Binder edits against a folate pathway pyrophosphokinase

The target is 2-amino-4-hydroxy-6-hydroxymethyldihydropteridine pyrophosphokinase, an enzyme of folate biosynthesis.

Target sequence: MQVFIGLGSNLDNPAAQLKSALAAIRAHSEIALICCSPFYRSIAVGPPQPDYVNAVAELQTNLKPEPLLDALQAIENDHGRVRTEHWGARTLDLDLLLYGDTTLNTVRLTVPHPWMTARNFVLRPLCDIAPELVIPGGDAVESYLAGVGDQGLIRLDEDN

Starting binder, a helical minibinder of 84 residues: SNLMPEFLKFLVQKVNNVGIIVMLENYYEQMKGKSDEEFKKMFEEIVKEYAEEMGLDLEETLEFNMEMLEEFMKEEERKEKKRQ

Predicted complex (target, then binder):
Amino acid sequence: MQVFIGLGSNLDNPAAQLKSALAAIRAHSEIALICCSPFYRSIAVGPPQPDYVNAVAELQTNLKPEPLLDALQAIENDHGRVRTEHWGARTLDLDLLLYGDTTLNTVRLTVPHPWMTARNFVLRPLCDIAPELVIPGGDAVESYLAGVGDQGLIRLDEDN
Amino acid sequence: SNLMPEFLKFLVQKVNNVGIIVMLENYYEQMKGKSDEEFKKMFEEIVKEYAEEMGLDLEETLEFNMEMLEEFMKEEERKEKKRQ
């Protein structure tokens, strides 16, 4: 099954967090990492705040959606602080964006990801690795990206 | 009404603050169907928690984000009147 995931981190070395997550995915016995987009830093308008770095990865797996989510959450937990009562400050976010052409809406999981069509920090990197992708039940990724724009994104080095 | 999808799009286009955007999405079900007044109050609490979690200046962070919400709501009022 073709899968796309979002990766994000806002800790002191967010690019290193993403690289470590990708290494963990690559080492997983039931998940193949097919490719990863360039990393992007988001420049927020407003008062100074910690940087966020995002990327998108294409995976191949025979895991079903919930076991796949379990595997992604295990990687998050290995990289993050235990969630507190505050917003769950995390070192790493791994989001399931797409699972083939599947549509799911369960307590644990919504696929396609409900907000991906408005997130330029997801659409930009997704379009880099899958420029012809059409979102199930929606439009081309490129069309969504054109609609929201990619302002405030800085592409990081491809050797991320 | 449900302001959340349009507000999230506004924040991506105007502010591009990934932290606030992701936090708002986590509250989507709680904010869905709230009045404009309730929506504003819930957003204010979210911004306070965001500022605390990220170690940001509370007054500056709150002032900025509440001004962004006000701008958004004025834009939504204009769009609504134009459709009439």

The site consists mostly of target loops, including Ile43 to Pro50, Trp87 to Arg90 and the stretch around Trp115, with Tyr52 on a strand and Phe121 on a helix. All structures and binding effects described here are computed predictions, and experiments might show something different. Each variant is built on the current lead, the best design so far, and compared with it.

The first edit to the binder is Y50F in helix 3, where the tyrosine hydrogen bonds to target Gln49. Predicted binding is weaker. Phenylalanine still rests against Gln49 but has no hydroxyl, so the lost hydrogen bond is the likely cost.

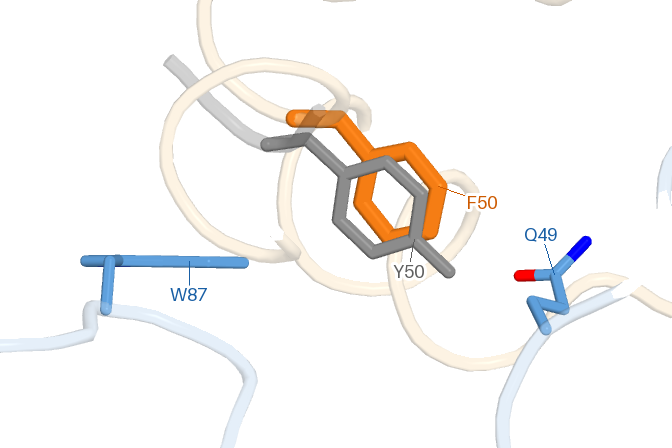
Y50F near target Gln49 and Trp87, with the old side chain gray, the new one orange and target residues blue. These views use one predicted model apiece and draw its polar contacts as dashes; a bond that most other predictions lack is treated as absent in the text.

F64M replaces a ring in helix 4 that lies against target Val45, Gly46 and Pro47. Predicted affinity decreases sharply. The binder has no reliable placement, suggesting that a flexible chain cannot replace a flat face against this glycine and proline surface.

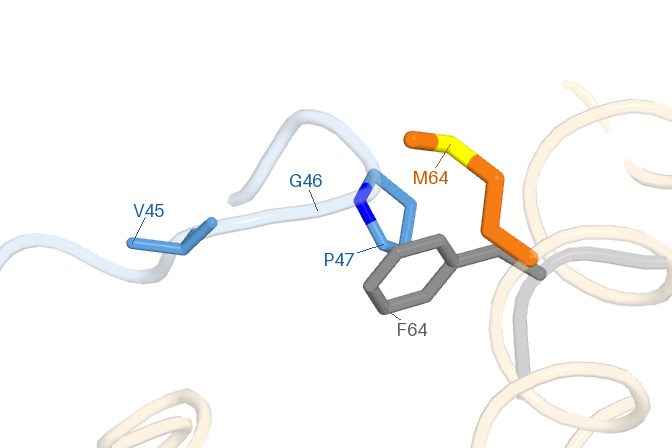
F64M beside target Val45, Gly46 and Pro47.

I46M+F64L changes the same ring along with binder Ile46, which has no consistent target contact. The variant ranks far worse. Its bound position is uncertain, and although losing the ring is a plausible cause, this pair cannot separate the edits.

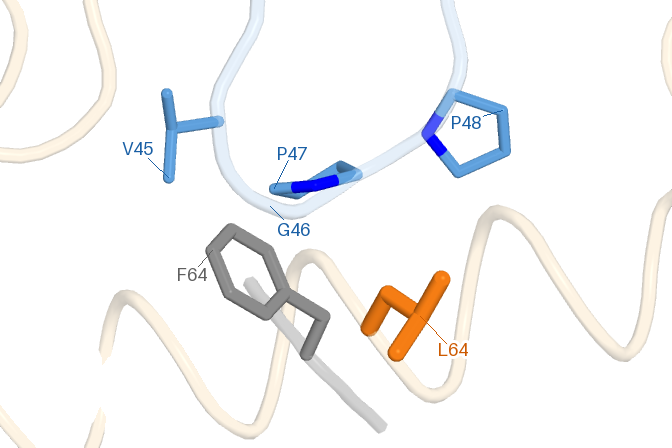
F64L beside the target loop from Val45 to Pro48.

In M23Y+E53K, the original methionine touches target Trp87, while the glutamate only grazes that loop. Predicted binding is stronger, and both edits enter the current lead. Binder Tyr23 and Lys53 both meet target Ala89, and the lysine hydrogen bonds to the Trp87 backbone. Binder Met54 also gains contact with Ala89, and binder Glu25 adds a hydrogen bond to target Trp115. A closer fit to the loop probably helps, though neither edit can take the credit alone.

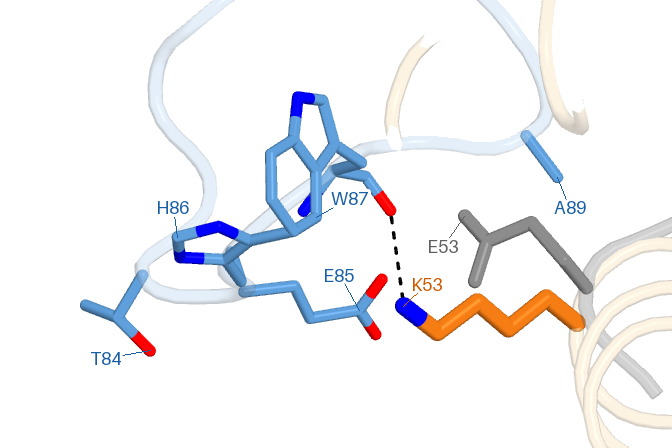
E53K with target Thr84, Glu85, His86, Trp87 and Ala89.

Y28K exchanges a helix 2 tyrosine that leans on target Trp115. This is predicted to weaken binding greatly. No dependable bound arrangement emerges, probably because a slender, charged lysine covers the indole poorly.

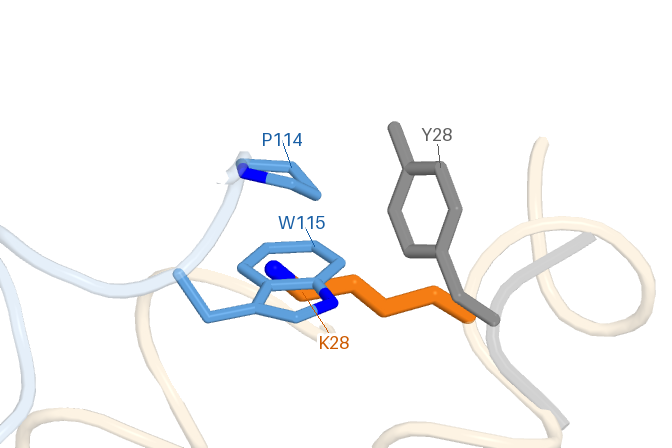
Y28K laid onto the earlier design's pose, near target Pro114 and Trp115.

V18L enlarges a helix 2 residue seated against target Tyr52 and Phe121. It ranks far worse, and the binder's placement becomes unreliable. Leucine is longer than valine and branches farther from the backbone, which may not suit the space by these rings.

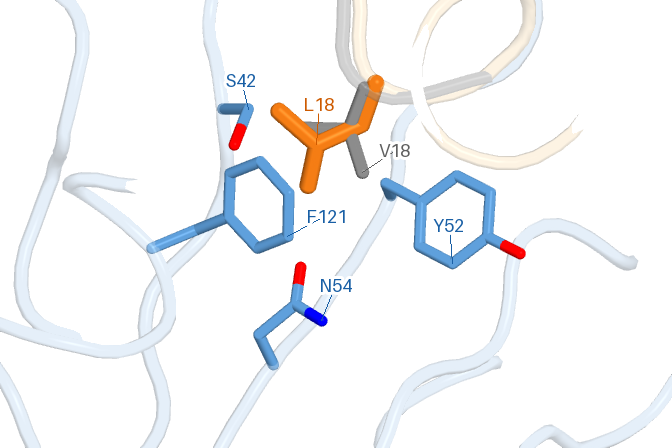
V18L among target Ser42, Tyr52, Asn54 and Phe121.

Binder Met54 nestles against target Pro50, Ala89 and Arg90, and M54K gives it a charge. Predicted binding is much weaker. Lysine only skims the target, binder Tyr23 and Lys53 lose their packing against Ala89, and binder Val15 loses its packing against target Val45. A positive charge is probably unwelcome in this partly nonpolar spot beside an arginine.

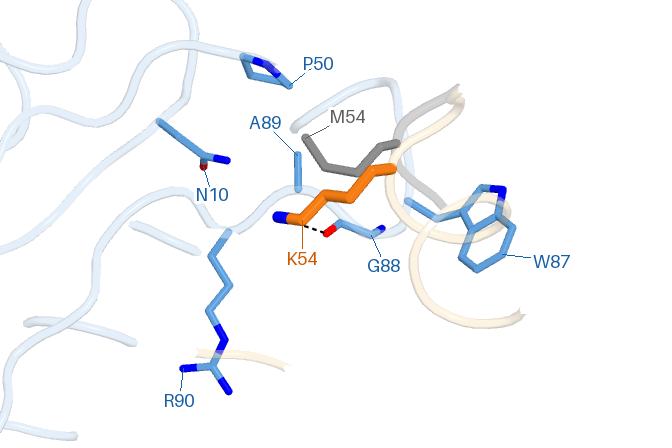
M54K with target Asn10, Pro50 and Trp87 to Arg90.

E25P replaces a helix 2 glutamate that forms a salt bridge with target Arg119 and both touches and hydrogen bonds to Trp115. Predicted affinity increases, so the edit is kept. Proline retains only the packing against Trp115, and the contacts do not explain the gain. Proline often disrupts helices, but its compact ring may suit the local geometry here.

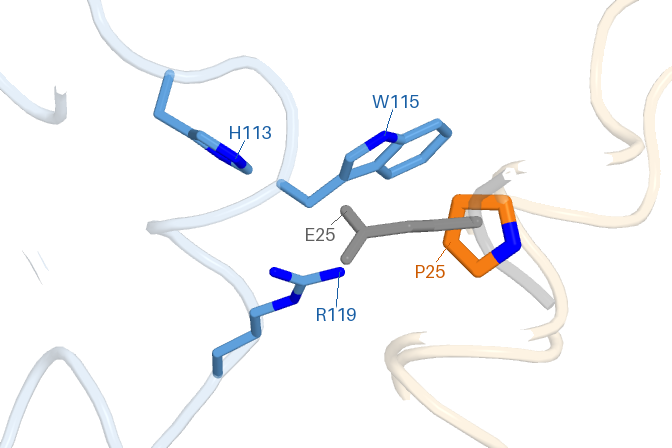
E25P near target His113, Trp115 and Arg119.

G19F adds a ring where the binder's glycine just brushes target Tyr52. The variant ranks far worse. It finds no convincing placement, suggesting too little room for a large side chain.

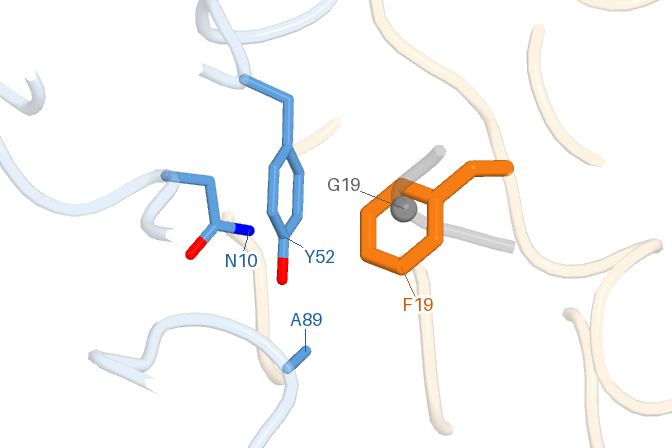
G19F superimposed on the earlier design's pose, with target Asn10, Tyr52 and Ala89.

N26E alters a helix 2 asparagine with no persistent target contact in the current lead. Predicted affinity decreases steeply. The bound arrangement becomes uncertain, and the contacts offer no explanation.

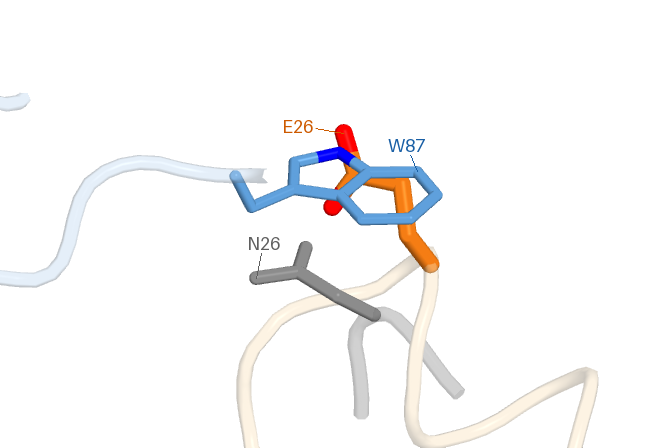
N26E laid onto the earlier design's pose, beside target Trp87.

F64L now comes alone, replacing the binder ring that covers target Val45 to Pro47. Predicted binding is far weaker, with no trustworthy placement. Leucine is thus damaging without I46M, and together with the methionine result this suggests that the loop needs an aromatic shape as well as hydrophobicity.

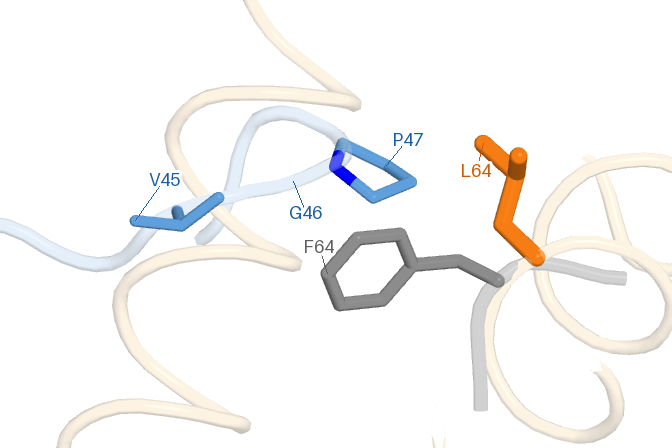
F64L overlaid on the earlier design's pose, with target Val45, Gly46 and Pro47.

V18I adds a carbon to the binder valine next to target Tyr52 and Phe121. The variant ranks worse. Isoleucine keeps those contacts and reaches target Ser42, but binder Asn17 no longer rests on target Ala44. Keeping valine's branching may make it less disruptive than leucine, while the extra bulk still seems to crowd the site.

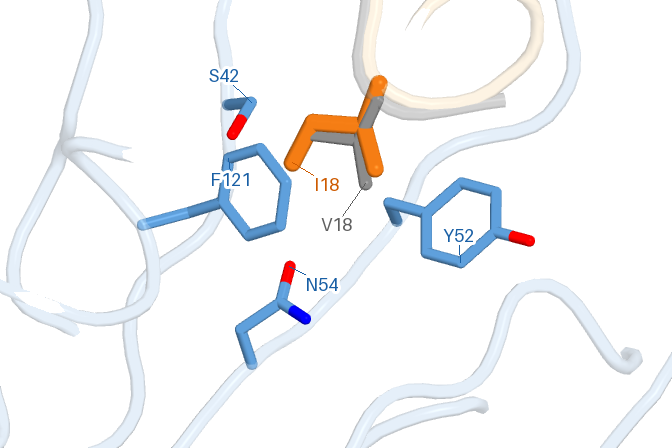
V18I among target Ser42, Tyr52, Asn54 and Phe121.

L56G removes a binder loop side chain that lies against target Gln49. The edit is predicted to weaken binding severely. Glycine makes no lasting contact, and binder Val15 and Asn17 lose their packing against target Val45 and Ala44. Leucine probably helps seat this whole target loop, and glycine may also loosen the binder.

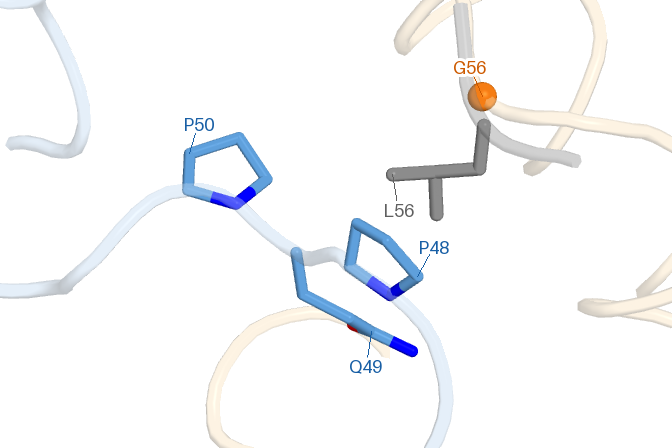
L56G beside target Pro48, Gln49 and Pro50.

N16A shortens a binder loop residue that hydrogen bonds to the backbone of target Gln151 and Gly152. The variant ranks better and becomes the current lead. Alanine only grazes target Ala44, and binder Asn17 loses its hydrogen bond to target Gln49. However, binder Val15 shifts its packing from target Val45 to Gln151, and binder Tyr23 and Tyr27 gain contact with target Trp87. This resettling may outweigh the lost polar contacts.

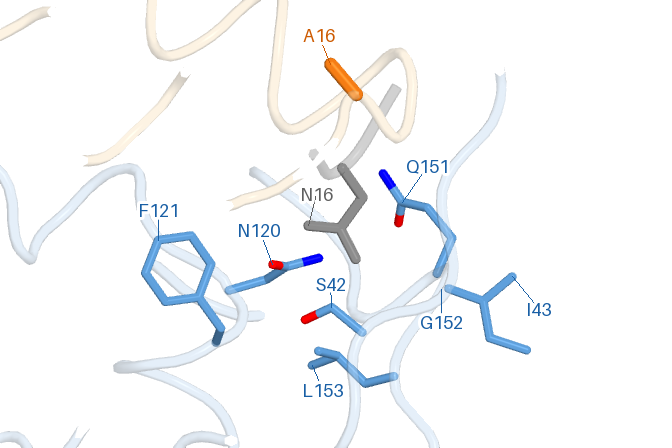
N16A with nearby target residues including Ile43, Asn120, Gln151 and Gly152.

P25V swaps the binder proline resting on target Trp115 for valine. Predicted affinity decreases greatly, and no reliable complex emerges. Being small and nonpolar is apparently not enough here, so proline's ring shape or backbone restraint may be what matters.

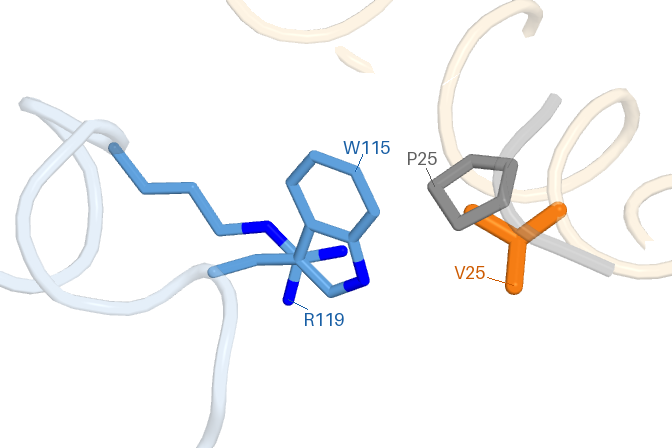
P25V near target Trp115 and Arg119.

V15N+M54K changes a loop valine that touches target Gln151 and shares a backbone hydrogen bond with Val45, along with the methionine against target Pro50, Ala89 and Arg90. Predicted binding is much weaker. Binder Asn15 keeps the valine's contacts, but Lys54 retains only Ala89, and binder Tyr23 loses its packing along target Trp87 to Ala89. M54K was harmful alone and is the likelier cause, leaving the effect of V15N unresolved.

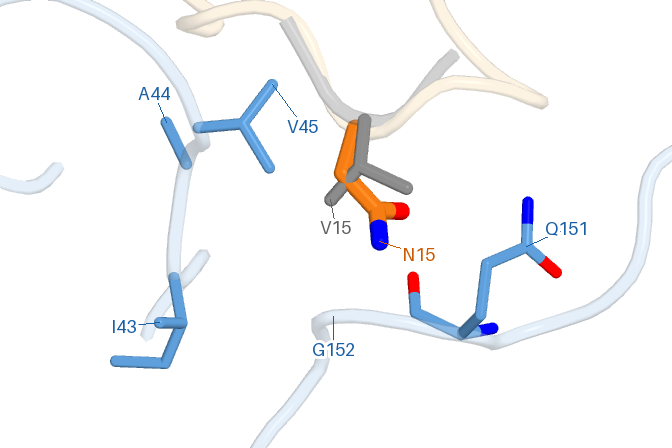
V15N with target Ile43 to Val45, Gln151 and Gly152.

The best design carries N16A+M23Y+E25P+E53K. It ranks far better than the start, and its interface is predicted with confidence.

Final sequence: SNLMPEFLKFLVQKVANVGIIVYLPNYYEQMKGKSDEEFKKMFEEIVKEYAEKMGLDLEETLEFNMEMLEEFMKEEERKEKKRQ

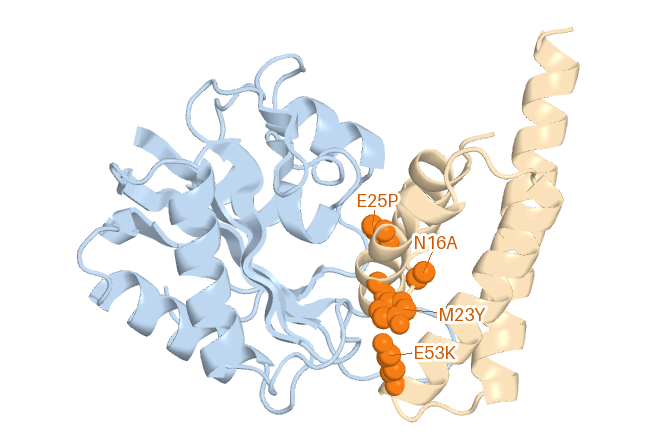
The final complex, with the target pale blue, the binder pale orange and the side chains changed from the start as orange spheres.

Along the target loop from Val45 to Pro50, the predictions favor a binder with an aromatic Phe64, a hydrogen bonding Tyr50 and a nonpolar Leu56, plus a backbone hydrogen bond from position 15. Near target Tyr52 and Phe121, they favor small binder residues, Val18 and Gly19. Target Trp115 is best served by the rings of binder Pro25 and Tyr28. The target loop around Trp87 and Ala89 suits an uncharged Met54 and the pairing of Tyr23 with Lys53, while alanine is preferred to asparagine at binder position 16.

The predictions argue against extra bulk at binder positions 18 and 19, lysine at 28 or 54, valine at 25, glutamate at 26, phenylalanine at 50, glycine at 56 and aliphatic replacements at 64. Overall they favor closely fitted packing, with each polar contact judged in its own setting.